Student: The target is a nucleoside/nucleotide kinase family protein from Rhodobacterales.

Target sequence: MQAILRRLSDKGGEGHRLLVGIAGPPASGKSTLSDVLQARLTERGVPTVVVPMDGFHLDNRLLDEMGLRDRKGAPETFDVGGLVTLLGKLRETVGSVYLPVFDREMDLSIAAARVVSPETEVVIVEGNYLLFDEPAWRGLADLWDVTIWIDTPLDVVRQRCIQRWLDHGHSPEAAKARAEGNDLRNAERVSAARLPADFVVSDEDDGS

Starting minibinder: SNEPRFRLTFRAKAVPERVRFFHEVLEGLGLMKDGLPTENVRIRTVYDPDAGRDFVIYHVDGTVDAALEFILAYLQSV

This is the structural model for those sequences.
């Protein structure tokens, strides 16, 4: 264990950051797994940061102009090129790297709102479409050192997405329509065209 | 068990040094004993005729800590 952790630290500490991609459908637990991994790596002396893909949402003004506002969260509603550029910087830059953060309350991304410090050796990026085998997203495929897919059954995804919309104040009818008409459809698209992952994780006791 | 359980599935080329390394990790976690998998581990070797080589597929029923140890071991092997 200690020898493994030392080797990871040595590689990351010489101008190389290791990139871990965690993908899965919405409400699959990506953020939870990312936080657990970050905490455990940090505990073992490997400085680690989590970067959510959410900061790369296209702004609502642009989505309105494109007629895509009702589909916010779909693969077409993200600045994928910006994410690719960020990952390139994270691998190559010795110094600080700044990134956008999505603000849920304001429903927008705030530029340069988080920093990855020079000491950071592992960056965990989490998002729904990181393993999506479609031309726009395929540019990410060569940037990962490790990939993880969270294999949550689609019926569990549906129920969790419905609950999320209910929690945001939507009626039961509206919540169901949003979850089934957008969230679930997007999850189905990615599942049908997923790149291989190094690890596939599922919860056997998940009673879905 | 009532402890949260994770099922990991991963595959690797059947490279002896890598296979030995992962098996040592499994033994350290109590998931293999005397070179043999426990009931929480299934190991299969499959031949891929298109690639012209064998792959080892690991199915591990474990804890979050077991999942982390495999991820860390994989990062070392890259």
């Amino acid at each position: 264990m200690q020898a493994i952790l030392r080797r990871l630290s040595d590689k990351g500490g010489e101008g190389h950051r290791l990139l871990v991609g965690i993908a899965g459908p919405p409400a699959s637990g990506k953020s939870t797994l990312s936080d657990v991994l970050q905490a455990r790596l940090t505990e073992r002396g490997v400085p680690t940061v989590v970067v959510p893909m959410d900061g790369f949402h296209l702004d609502n003004r642009l989505l309105d102009e494109m007629g895509l506002r009702d589909r916010k969260g779909a693969p077409e509603t993200f600045d994928v090129g910006g994410l690719v550029t960020l990952l390139g910087k994270l691998r190559e830059t010795v110094g600080s790297v700044y990134l956008p953060v999505f603000d849920r309350e304001m429903d927008l991304s705030i530029a340069a709102a988080r920093v990855v410090s020079p000491e950071t050796e592992v960056v965990i990026v989490e998002g729904n479409y990181l393993l999506f085998d479609e031309p726009a997203w395929r540019g990410l495929a060569d940037l990962w050192d490790v990939t993880i897919w969270i294999d949550t059954p689609l019926d569990v995804v549906r129920q969790r997405c419905i609950q999320r919309w209910l929690d945001h104040g939507h009626s039961p009818e509206a919540a169901k329509a949003r979850a089934e008409g957008n969230d679930l459809r997007n999850a189905e698209r990615v599942s049908a065209a997923r790149l291989p992952a190094d690890f596939v994780v599922s919860d056997e006791d998940d009673g879905s | 068990s009532n402890e949260p359980r994770f099922r990991l599935t991963f595959r690797a080329k059947a490279v002896p040094e890598r296979v030995r390394f992962f098996h040592e990790v499994l033994e350290g976690l109590g998931l293999m004993k005397d070179g043999l998998p426990t009931e929480n581990v299934r190991i299969r070797t499959v031949y891929d005729p298109d690639a012209g080589r064998d792959f080892v597929i690991y199915h591990v029923d474990g804890t979050v800590d077991a999942a982390l140890e495999f991820i860390l071991a994989y990062l070392q092997s890259v």

Tutor: All structures and binding effects here are computed predictions, not measurements.

Student: What does T9V do in the binder's first strand?

Tutor: Predicted binding stays about the same. The binder's Thr9 hydrogen-bonds to the target's Val200 backbone to backbone, which valine does too. The starting sequence remains the working design.

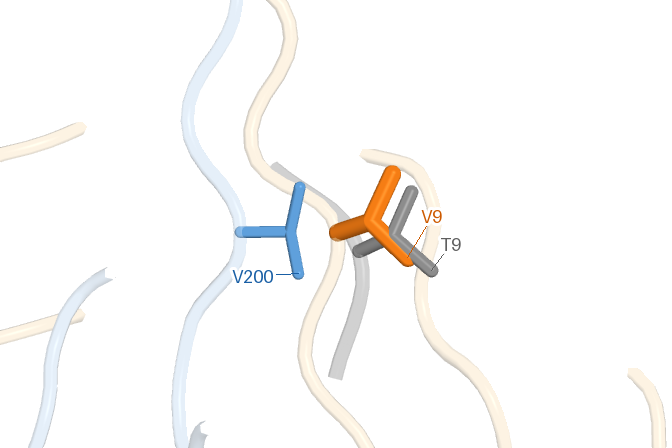
T9V beside the target's Val200, with the old side chain gray, the new one orange and the target blue. Each close-up shows one of several predicted models, with close polar atoms joined by dashes; only those that persist from model to model count as bonds in the text.

Student: And D65P, in the second helix?

Tutor: It is predicted to diminish binding and is dropped. The binder's Asp65 forms a salt bridge with the target's Arg40, while the proline design cannot be placed reliably. Proline removes the charge and tends to disrupt helices, and either could explain the loss.

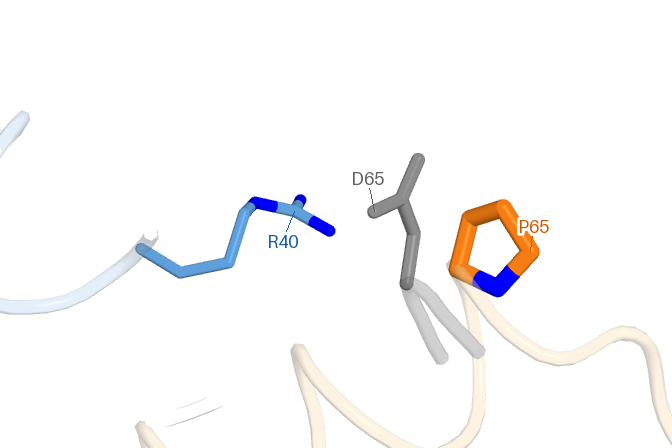
D65P with the target's Arg40.

Student: What about V78L, at the binder's tail?

Tutor: This is predicted to boost binding and joins the working design. Val78 used its backbone to hydrogen-bond with the target's Lys11; the longer leucine instead rests against the target's hydrophobic Leu18. The pose also shifts: the binder's Leu68 trades the target's Arg40 for Val36, and the binder's Glu69 gains a salt bridge to that arginine. The benefit may therefore extend beyond the tail.

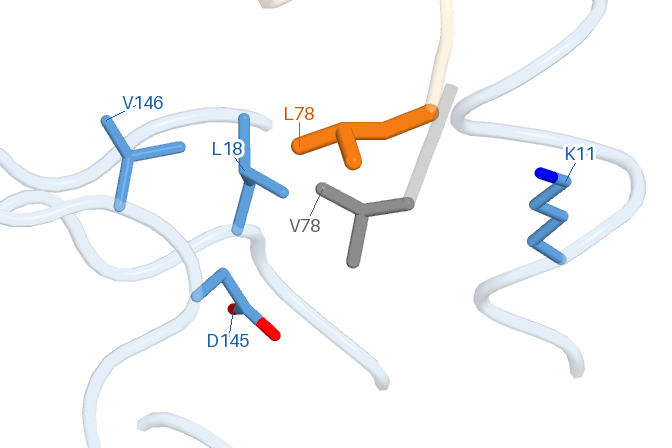
V78L among the target's Lys11, Leu18, Asp145 and Val146.

Student: What if that side chain shrinks, with L78A?

Tutor: Binding is predicted to diminish, so Leu78 stays. Alanine loses the target's Leu18 and only grazes its Arg7. The binder moves again, making other helix contacts but giving up those just gained by Leu68 and Glu69. Alanine and valine both seem too short to anchor the tail as leucine does.

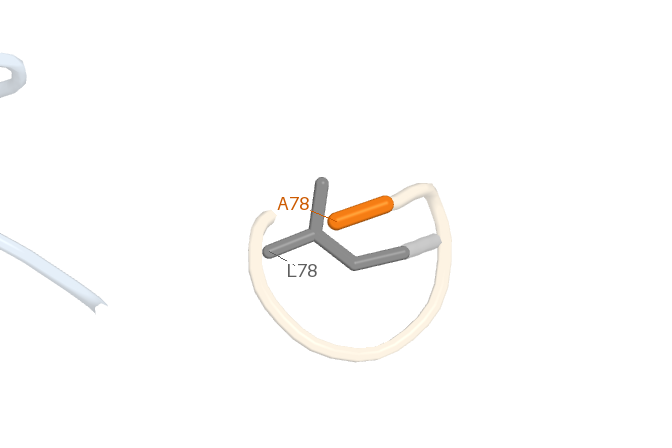
L78A, with the old binder overlaid on the new pose and no target residue near enough to draw.

Student: How does L75I fare in the second helix?

Tutor: It is predicted to boost binding and is kept. Leu75 lay against the target's Val146, whereas isoleucine meets its Leu41. The binder's Gln76 also reaches that leucine, and the binder's Leu8 gains contact with the target's Val201. Since the side chain's size is unchanged, the different branching probably fits this hydrophobic surface better.

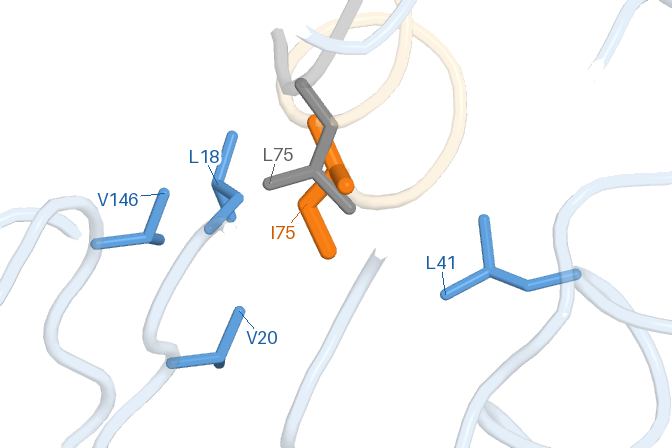
L75I amid the target's Leu18, Val20, Leu41 and Val146.

Student: And F6A, in the first strand?

Tutor: The prediction is a large boost in binding, and Ala6 is carried forward. Phenylalanine leaned on the target's Val201, Ser202 and Asp203; alanine merely brushes the stretch from Ser202 to Glu204. The contacts alone don't explain the gain, though a bulky ring may sit awkwardly beside this polar, acidic segment.

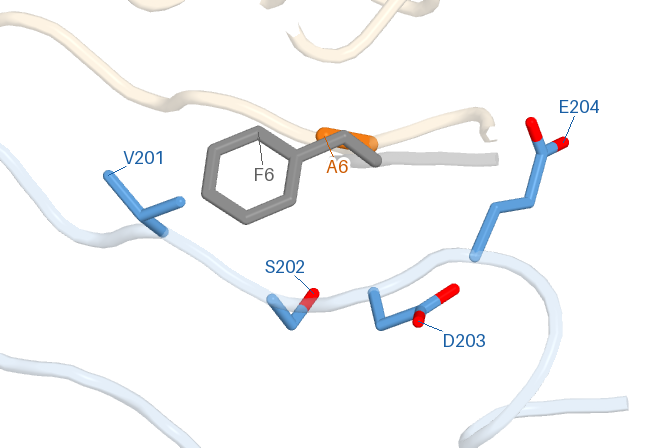
F6A alongside the target's Val201, Ser202, Asp203 and Glu204.

Student: What happens with F10I/D65E/F70I?

Tutor: Together they are predicted to boost binding, and all enter the working design. In the binder, Ile10 keeps phenylalanine's contact with the target's Phe199, Glu65 preserves the salt bridge to the target's Arg40, and Ile70 largely withdraws from Phe199.

The binder's Phe22 now reaches that same ring, and its Arg11 settles against the target's Pro196 and Asp198, although its Arg5 loses a backbone hydrogen bond to the target's Glu204. Less crowding around Phe199 is plausible, but no single mutation can take the credit.

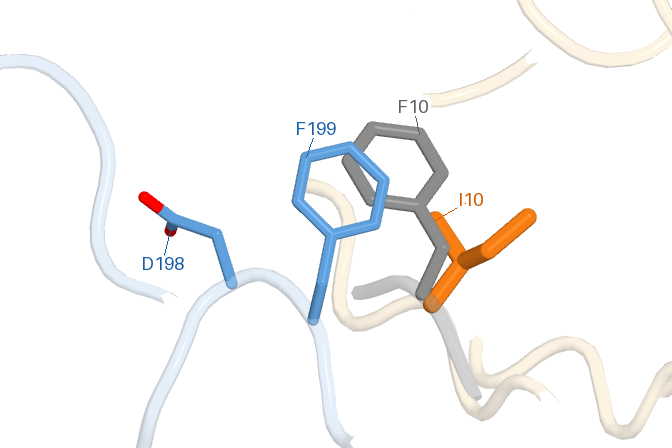
F10I with the target's Asp198 and Phe199.

Student: How about A6L/L68A/I71F?

Tutor: That combination is predicted to diminish binding and is set aside. The binder's Leu6 reaches the target's Val201, and Phe71 adds the target's Leu33 and Val201 to isoleucine's partners, Leu37, Ile148 and Phe199. But the binder's Ala68 loses the target's Val36 and only skims Arg40. The binder also loses Glu65's salt bridge and Gln76's packing against the target's Arg44. Added bulk apparently cannot offset these losses, though the mutations' effects cannot be separated.

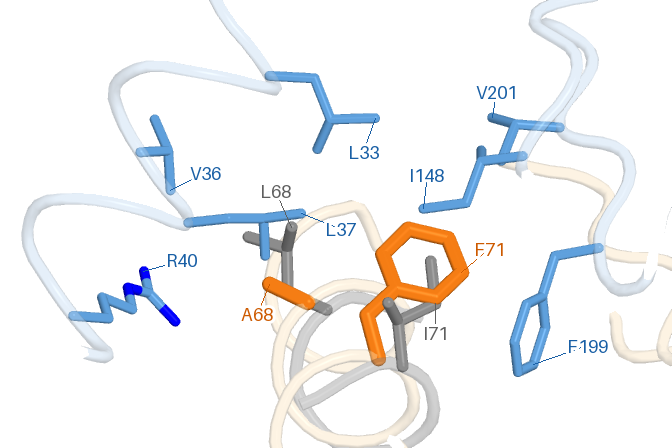
I71F and L68A with the target's Leu33, Val36, Leu37, Arg40, Ile148, Phe199 and Val201.

Student: What does L8K do in the first strand?

Tutor: It is predicted to diminish binding sharply, so Leu8 stays. Leucine sits against the target's Phe199, while the lysine design has no dependable pose. The likely problem is the cost of burying a charge on a hydrophobic surface.

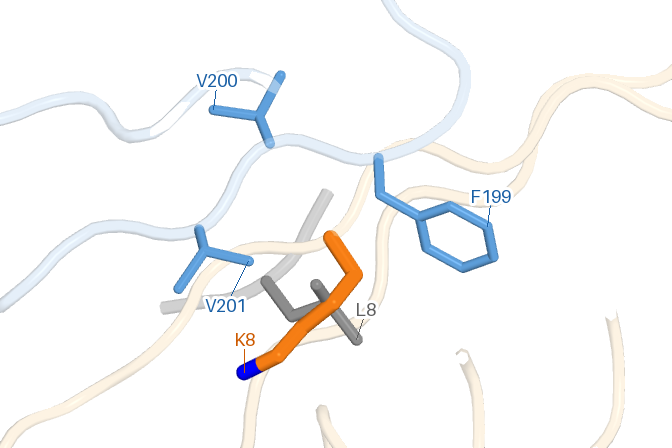
L8K near the target's Phe199, Val200 and Val201.

Student: And A6N/L8F/T9A, along the same strand?

Tutor: Predicted binding hardly moves, and the working design stands. The binder's Asn6 hydrogen-bonds to the backbone of the target's Ser202, and its Arg7 gains a backbone hydrogen bond to that serine. Phe8 meets the target's Val201 in place of Phe199, while Ala9 keeps the backbone pairing with the target's Val200. In this combination, position 8 seems to accept another hydrophobic residue.

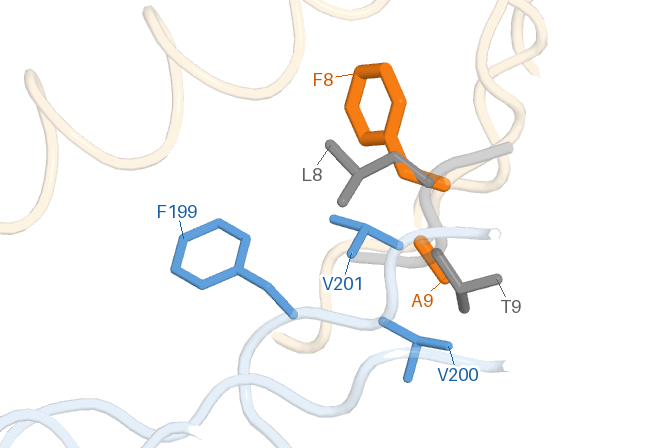
T9A and L8F beside the target's Phe199, Val200 and Val201.

Student: What about Q76L, in the second helix?

Tutor: It leaves predicted binding level and is not kept. Gln76 hydrogen-bonds to and lies against the target's Arg44. Leucine contacts the target's Leu41 instead, and the binder's Leu72 also lets go of Arg44. The new hydrophobic contact may roughly repay what is lost.

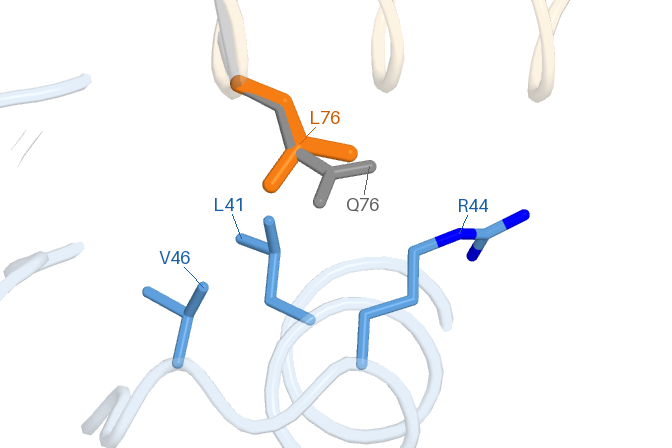
Q76L with the target's Leu41, Arg44 and Val46.

Student: How does I70L compare?

Tutor: No real change in binding is predicted, so Ile70 remains. Either side chain makes only glancing contact with the target's Phe199, which may be why branching matters little here. The binder's Leu8 picks up the target's Val201 without evident benefit.

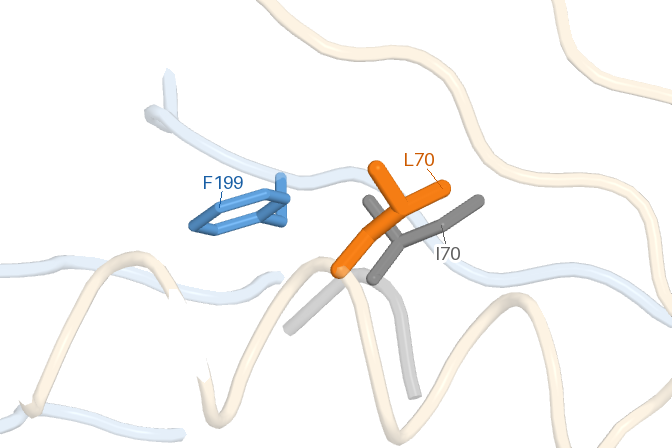
I70L next to the target's Phe199.

Student: And R11K, in the first strand?

Tutor: Binding is expected to hold steady, and Arg11 stays. Lysine gives up arginine's packing against the target's Pro196 and Asp198 but retains the backbone hydrogen bond to Asp198. That suggests the backbone matters more than those side-chain contacts.

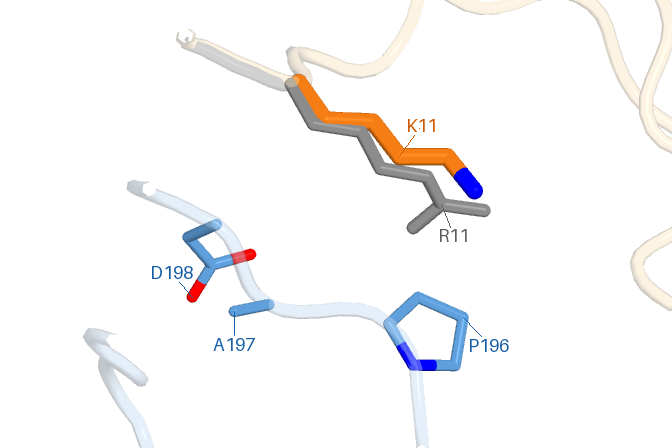
R11K by the target's Pro196, Ala197 and Asp198.

Student: What comes of Y74F, in the second helix?

Tutor: Predicted binding is much the same, so Tyr74 is retained. Both rings lie against the target's Val146 and Phe199, so the hydroxyl appears dispensable.

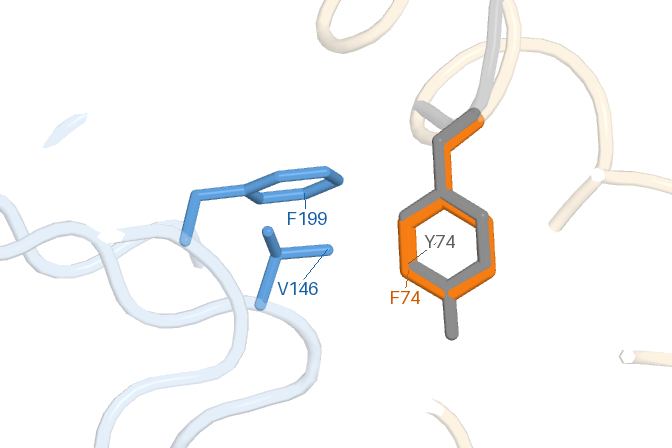
Y74F with the target's Val146 and Phe199.

Student: And R7K/P37G/Y74R?

Tutor: This too leaves predicted binding about even, and none is adopted. The binder's Lys7 keeps the backbone pairing with the target's Ser202 and forms a salt bridge with its Glu204, which arginine simply rested against. Binder position 37, in a loop, has no lasting target contact either way. Arg74 holds the target's Phe199 but loses Val146, and the binder's Gln76 stops packing against the target's Arg44. Gains and losses may cancel, or each may be minor.

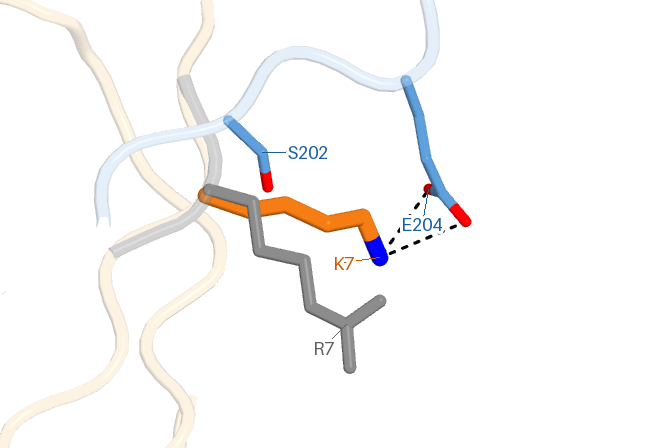
R7K beside the target's Ser202 and Glu204.

Student: Which design comes out best overall?

Tutor: The one carrying F6A/F10I/D65E/F70I/L75I/V78L, which together are predicted to boost binding greatly over the start, with a confidently modelled interface.

Its sequence: SNEPRARLTIRAKAVPERVRFFHEVLEGLGLMKDGLPTENVRIRTVYDPDAGRDFVIYHVDGTVEAALEIILAYIQSL

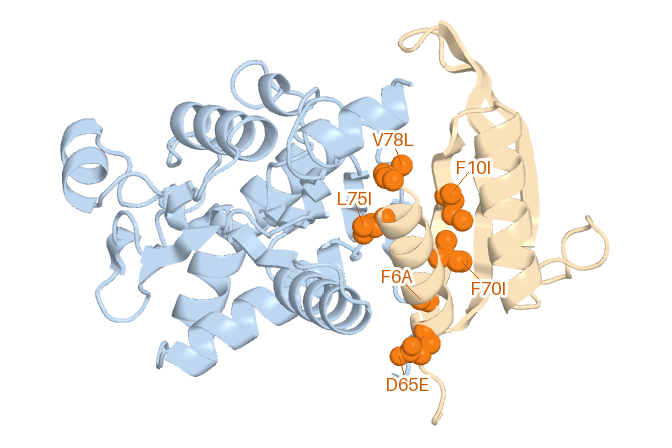
The whole final complex, with the target pale blue, the binder pale orange and side chains that differ from the start as orange spheres.

Student: So what does this target want from a binder?

Tutor: The predictions favor a strand whose positions 7, 9 and 11 pair through their backbones with the target's Ser202, Val200 and Asp198, with some freedom in their side chains. Hydrophobic binder residues at 8, 10, 22, 71 and 74 surround the target's Phe199.

Along the binder's second helix and tail, they favor Leu68, Ile71, Leu72, Ile75 and Leu78 against the target's hydrophobic surface, including Val36, Leu37, Leu41 and Leu18. Acidic binder residues at 65 and 69 complement the target's Arg40 and Arg44, and alanine suits binder position 6.

They argue against phenylalanine at 6, lysine at 8, proline at 65 and a short side chain at 78, and against trimming 68 while enlarging 6 and 71.